Review of minibinder substitutions against a bacterial DUF192 protein

The target was a bacterial DUF192 domain-containing protein, possibly represented here by a single domain. Its binding site consisted mainly of strands and loops bearing aromatic, aliphatic and basic side chains.

Target sequence: MKTIRIKKANNIKEKMIGFIGKQESYPLLIETHFGIHTFGVKFPIDVLVLDNLHKVISLRENLKPNRIFLWNIKHNKVLELPQKTIKEKNLKVGDIIKIILE

Starting binder, a helical design of 64 residues: MSEEEKVIEKLENILSKLERKPGGDPEIMDFLREVISRLKSGEVTAKIYKEALGPPEFIAKFVQ

Co-folded model of the target and the binder:
């Protein structure tokens, strides 16, 4: 089990914007269905899609600006993470994530 | 027009422009095709699309 400390997006603007216009990233939990994009984001990020038990269903390492990442509409829990988090924590599909809300 | 039909029309226009462009980004084109398909099938509503990805005009701005 791997632990990630996060800030949760609490409104539709935060859920839709993510890191748009930000100069740095931090672990952010977003609830959104089927996809995200990085248009307007200025740096690469790592992405995890989680099920309701916080198991990693899908991931994308080093998602660059001006890209799109889609998943199954069934899942709506998404962690947007600083670049290199997947590598540094050796995160894989099937891992169960302990989320600590700060 | 339904909200889905309005979104689909705008996304199809964006896709068509990208398809005519030499060196158009194949990942973006595949993304647009998949999103259009999910809207046409009813898997994704216009509301869910806009909540996840924003209005089509936002995407158009970046995929010149």
């Amino acid at each position: 089990m791997k632990t990630i400390r996060i800030k949760k997006a609490n409104n539709i603007k935060e859920k839709m914007i993510g890191f748009i216009g930000k100069q740095e990233s931090y672990p952010l939990l977003i609830e959104t269905h089927f996809g995200i994009h990085t248009f307007g984001v200025k740096f690469p990020i790592d992405v995890l899609v989680l099920d309701n038990l916080h198991k990693v269903i899908s991931l994308r390492e080093n998602l660059k600006p001006n890209r799109i990442f889609l998943w199954n509409i069934k899942h709506n829990k998404v962690l947007e993470l600083p670049q290199k988090t997947i590598k540094e924590k050796n995160l894989k599909v099937g891992d169960i994530i302990k989320i600590i809300l700060e | 027009m339904s909200e889905e039909e309005k979104v689909i029309e705008k996304l199809e226009n964006i896709l068509s422009k990208l398809e005519r462009k030499p060196g158009g980004d194949p990942e973006i084109m595949d993304f647009l095709r998949e999103v259009i398909s999910r809207l046409k099938s009813g898997e994704v509503t216009a509301k869910i699309y806009k909540e996840a990805l924003g209005p089509p005009e936002f995407i158009a701005k970046f995929v010149q």

In the starting model, target F34, I36, F39, I68, L70 and I73 offered hydrophobic surface, while target R60 and R67 paired with acidic binder residues. All structures and binding outcomes here were predicted by computation, and none was measured. Each mutant was built on and compared with the reference, meaning the best design up to that point.

Mutant 1. V44->I left computed binding about the same. The valine, in a binder loop, rested against target F34, and isoleucine kept that contact while also reaching target I73. The extra methyl group found a hydrophobic partner without evident benefit, so the starting design remained the reference.

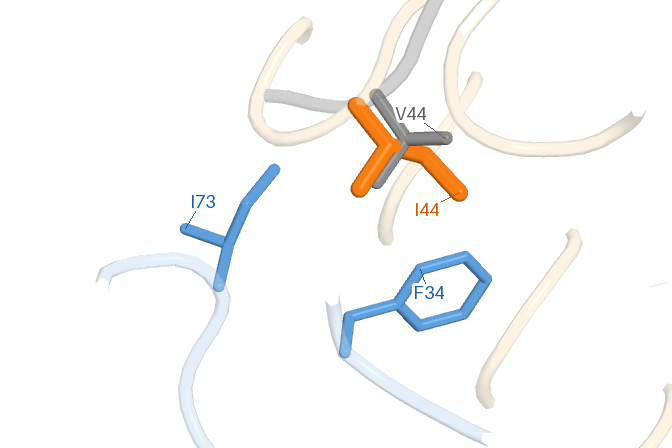
V44->I beside target F34 and I73, with the old side chain in gray, the new one in orange and target residues in blue. Throughout, dashed lines are the polar contacts of just the one model drawn; the description keeps to bonds found in a majority of the models.

Mutant 2. F58->W, in binder helix 4, was expected neither to help nor to hurt. Phenylalanine lay against target H37 and F39. Tryptophan kept the H37 contact and added a hydrogen bond to it, but exchanged F39 for target I20. The gains and the loss may have cancelled, and phenylalanine stayed.

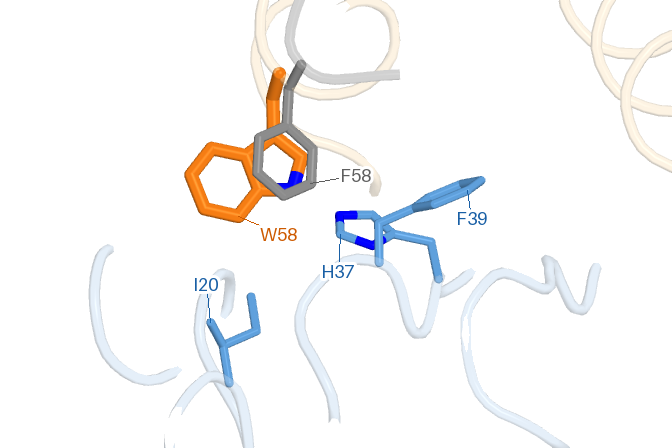
F58->W with target I20, H37 and F39.

Mutant 3. With I59->W, also in helix 4, predicted affinity held level. Isoleucine had no consistent partner, whereas the large indole reached target H37, F39 and I68. Elsewhere, binder E27 gained a hydrogen bond to the target I68 backbone, and binder V35 met target F34. However, binder D25 lost its salt bridge to target R67, and binder I28 and L53 lost packing against target I68 and H37, respectively. The added bulk seemed only to redistribute contacts and was not kept.

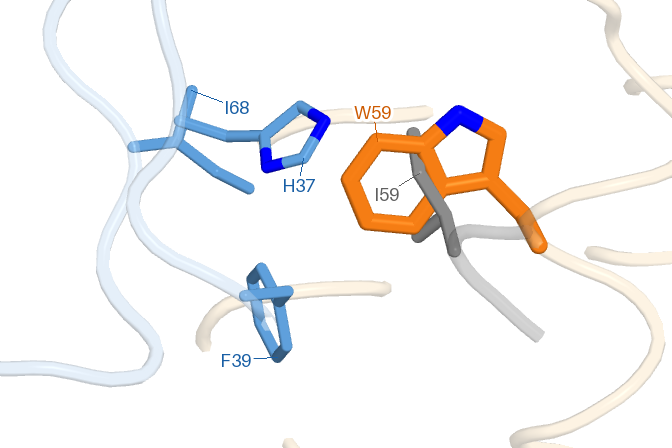
I59->W with target H37, F39 and I68.

Mutant 4. A52->N, in helix 3, was expected to reduce affinity. Alanine sat against target F34, but the mutant could not be modelled reliably, leaving its contacts unknown. A larger, polar amide plausibly fitted poorly where a methyl group had met an aromatic ring. Alanine was retained.

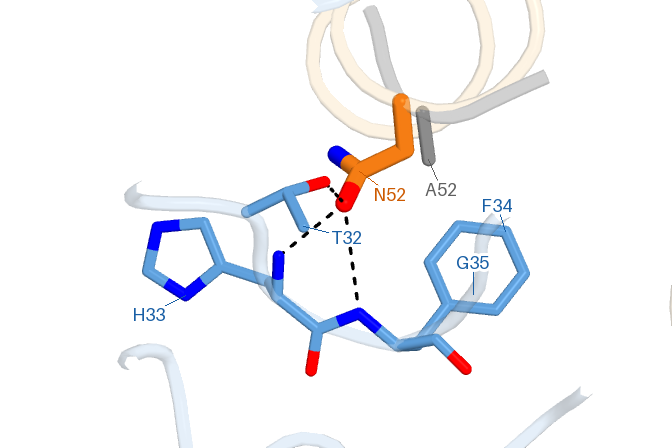
A52->N with target T32, H33, F34 and G35.

Mutant 5. Computed binding went down with Y49->I, another helix 3 substitution. Tyrosine only grazed target F34, and the mutant's placement was uncertain, so contacts did not explain the drop. The tyrosine, which stayed, may have supported the binder's own fold in a way that a shorter, branched side chain could not.

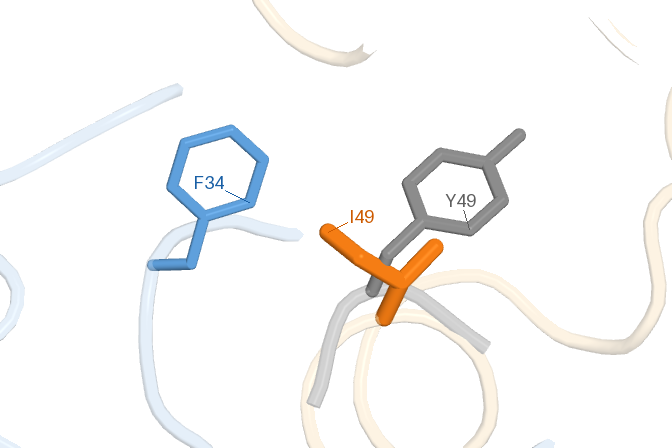
Y49->I with target F34.

Mutant 6. K50->Y was expected to enhance affinity and became the new reference. The helix 3 lysine had only brushed target M16, and tyrosine made no lasting target contact. Elsewhere, binder V35 met target F34, binder A52 met target G35, and binder E51 formed a backbone hydrogen bond with target T32, while binder I28 left target I68. The benefit was probably indirect, perhaps through a change in how helix 3 was seated.

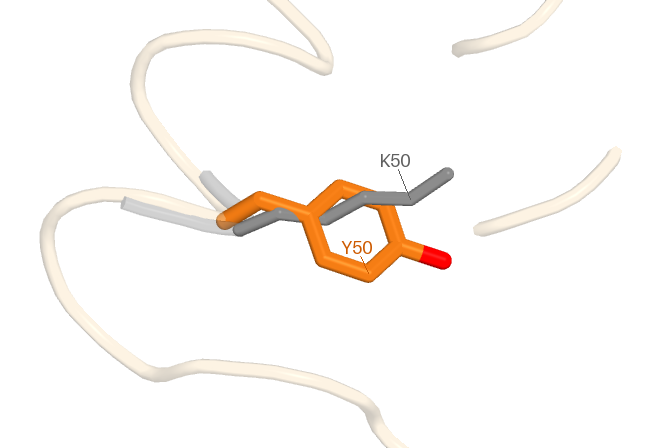
K50->Y, with no target residue near enough to be drawn.

Mutant 7. Computed binding went up sharply with I28->L, in helix 2. In the reference, isoleucine touched target F39 and R67. Leucine kept F39 and exchanged the arginine for target I68, giving it two hydrophobic partners. Binder F31 also gained target F69, and binder L32 gained target I68. The two side chains are the same size, so shape was the likely cause: leucine branches farther from the backbone and generally suits a helix better. It was carried forward with K50->Y.

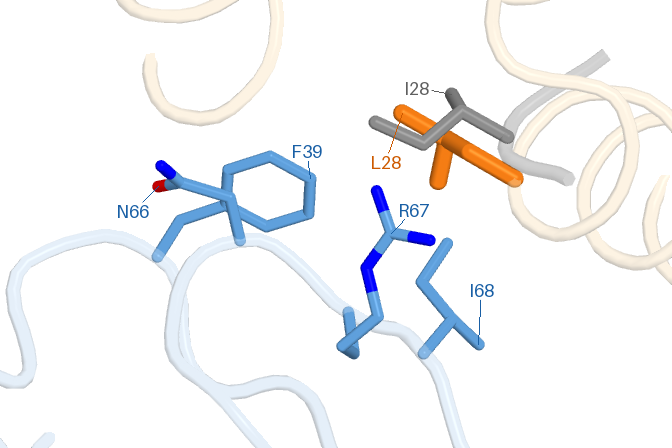
I28->L with target F39, N66, R67 and I68.

Mutant 8. P55->T made no appreciable difference to computed binding. Neither residue at this binder loop position held a steady contact with the target, so the new hydroxyl had no apparent partner there. The reference kept proline.

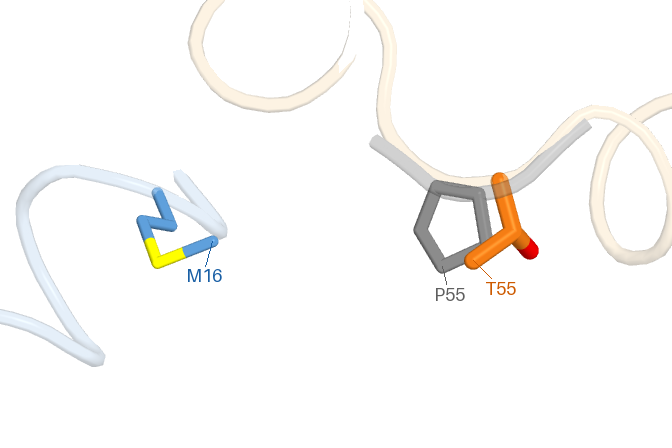
P55->T with target M16.

Mutant 9. E34->D, in helix 2, was predicted to be neutral. Both acids leaned on target L70. With the shorter one, binder R38 also reached L70, but the backbone hydrogen bond between binder E51 and target T32 disappeared. Either length appeared acceptable, and glutamate stayed.

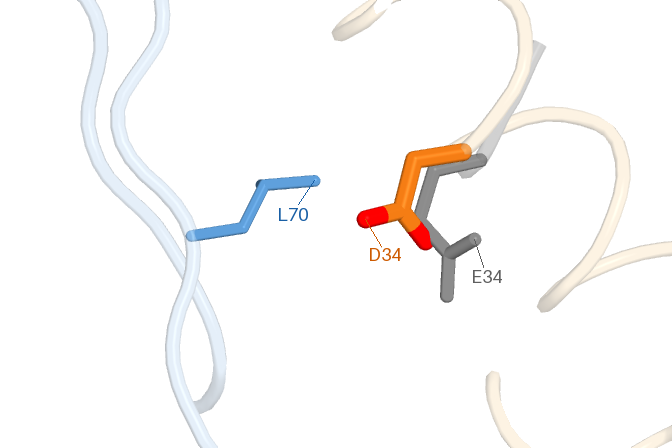
E34->D with target L70.

Mutant 10. F31->S was expected to help, and it joined the reference. The helix 2 phenylalanine had spread across target I68, F69 and L70. Serine touched only I68 but formed a hydrogen bond to its backbone. A strand's exposed backbone offers polar groups that a phenyl ring cannot satisfy, so this bond may have outweighed the lost hydrophobic contact. Relief of crowding was another possible cause, which this mutant could not separate from the first.

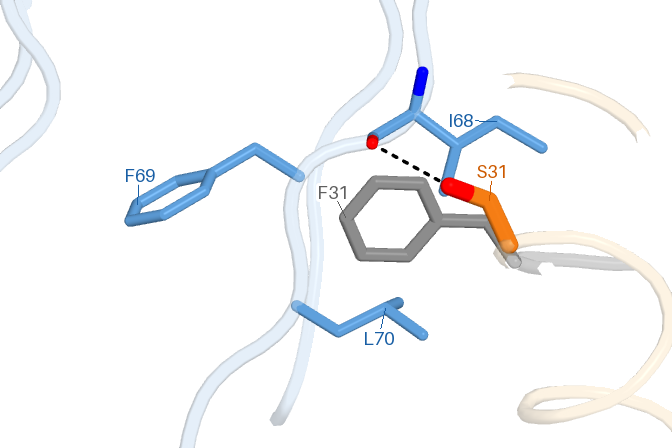
F31->S with target I68, F69 and L70.

Mutant 11. Predicted affinity was essentially unchanged by I48->L, in helix 3. Leucine preserved the isoleucine's contacts with target F34 and I73 and added target H33, while binder E51 lost its backbone hydrogen bond to target T32. This apparently even trade was not adopted.

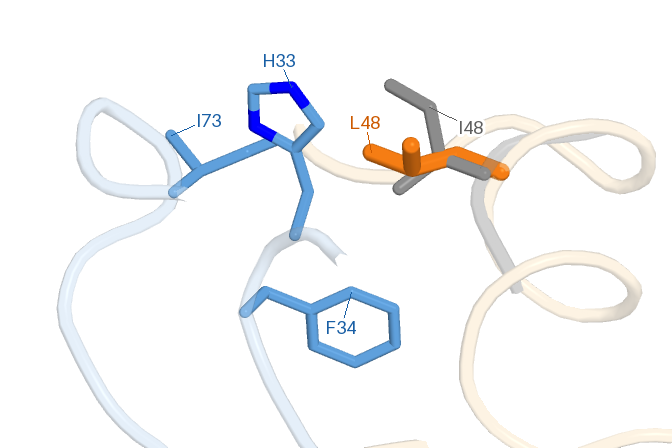
I48->L with target H33, F34 and I73.

Mutant 12. I48->F left computed binding about where it was. The ring kept target I73 but exchanged target F34 for H33. Binder A52 gained a backbone hydrogen bond to target T32 and a contact with target G35. Position 48 thus seemed to accept several hydrophobic shapes without a clear preference, and isoleucine remained.

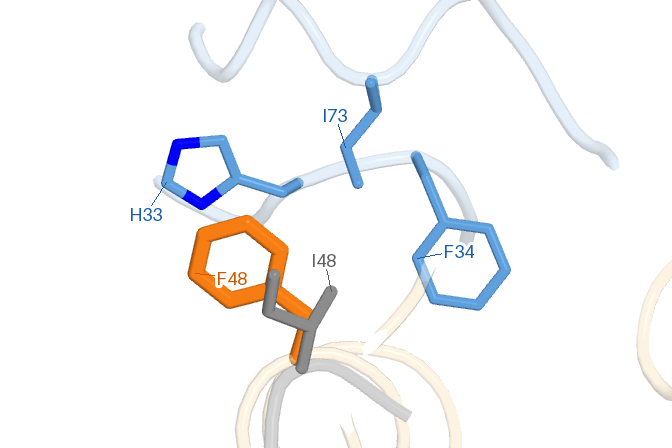
I48->F with target H33 and I73.

Mutant 13. P22->E was expected to have little effect on affinity. Neither proline nor glutamate engaged the target consistently from this binder loop. The added charge was presumably too far from the target's arginines to pair with them, and it was not kept.

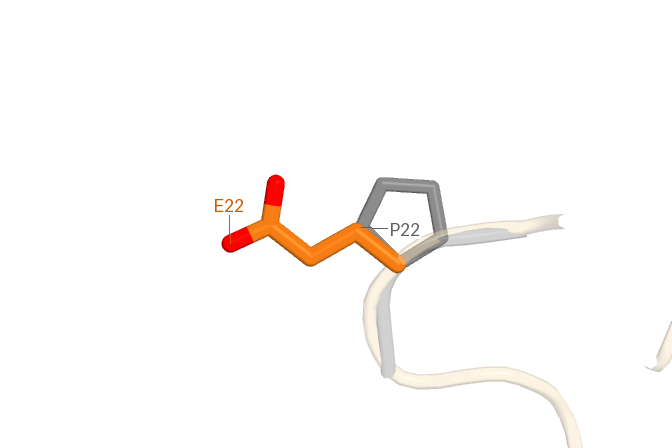
P22->E, with no target residue close enough to appear.

Mutant 14. Computed binding stayed level with G24->A, in the same loop. Neither residue had a steady target partner. Nearby, binder D25 gained packing against target R67, while binder E27 lost its salt bridge to that arginine. The methyl group may have nudged the loop, and glycine was retained.

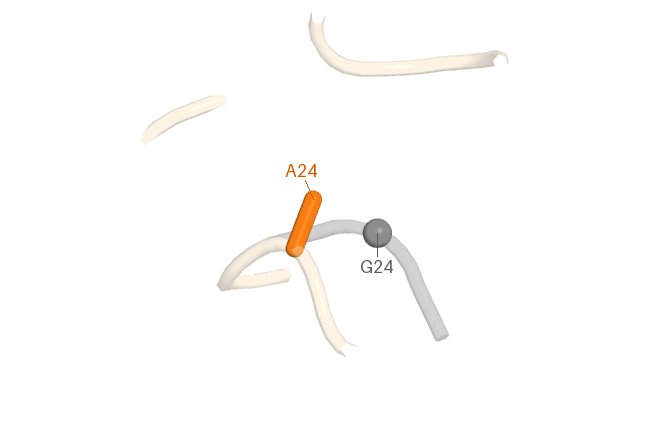
G24->A, with no target residue within drawing range.

Mutant 15. I59->L was expected neither to enhance nor to reduce affinity. By this stage the helix 4 isoleucine rested on target F39, and leucine did the same. Unlike at binder position 28, this exchange brought no new partner, which may explain the different result. The reference was unchanged.

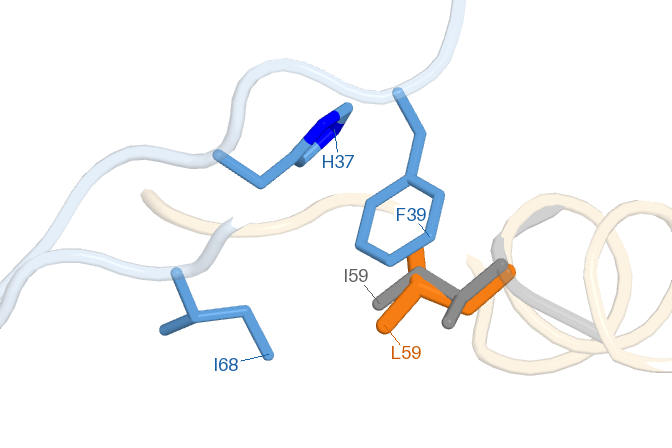
I59->L with target H37, F39 and I68.

Mutant 16. L53->F, in helix 3, produced no clear shift in computed binding. Leucine contacted target F34, I36, H37 and I68 and made a backbone hydrogen bond to H37. Phenylalanine kept all of these except I68 and added target G35 and L70, while binder E51 lost its bond to target T32. The site appeared to have room for the ring without favoring it, so leucine stayed.

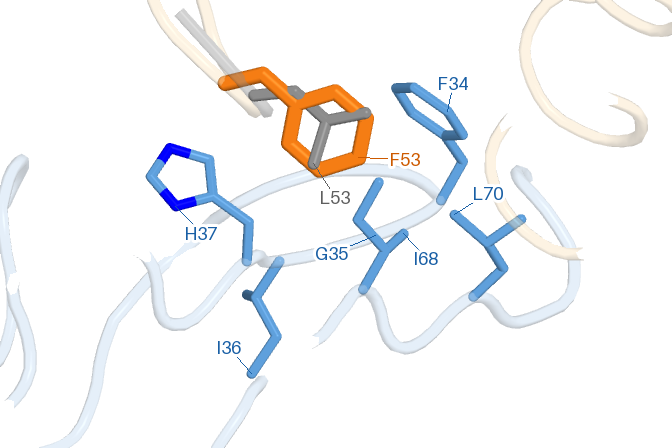
L53->F with target F34, G35, I36, H37, I68 and L70.

The best design overall was mutant 10, which combined K50->Y, I28->L and F31->S. Its computed binding was far above that of the start, and its interface was predicted with confidence.

Final sequence: MSEEEKVIEKLENILSKLERKPGGDPELMDSLREVISRLKSGEVTAKIYYEALGPPEFIAKFVQ

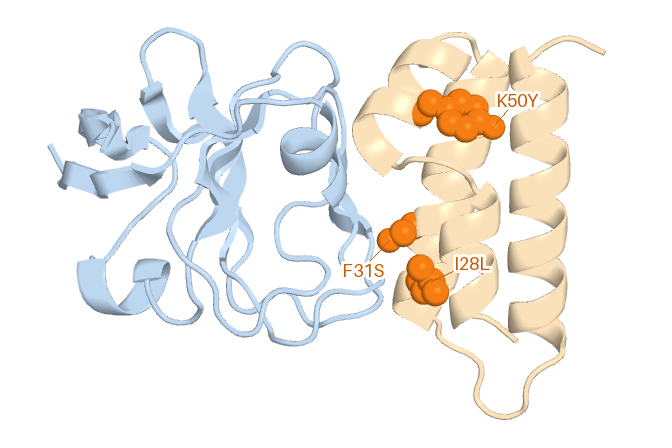
The final complex, with the target in pale blue, the binder in pale orange and the side chains that differ from the start as orange spheres.

The predictions favored a binder that covered the target's hydrophobic surface while satisfying nearby backbone groups. Binder L53 bridged target F34, I36, H37 and I68. Binder V35, V44, I48 and A52 gathered around target F34, and binder F58, I59 and F62 around target F39. Acidic binder residues D25 and E27 faced the target's arginines, and binder R38 bonded to the backbone of target W71, though these three were never substituted.

The clearest predicted preferences in the binder were leucine at 28, against target F39 and I68, a small hydrogen-bonding serine at 31, and tyrosine at 50, apparently acting indirectly. The predictions argued against replacing the small alanine at 52 with asparagine, or the tyrosine at 49 with isoleucine. Larger hydrophobic residues at 44, 48, 53, 58 and 59 were tolerated, but added bulk at those positions was not expected to enhance affinity.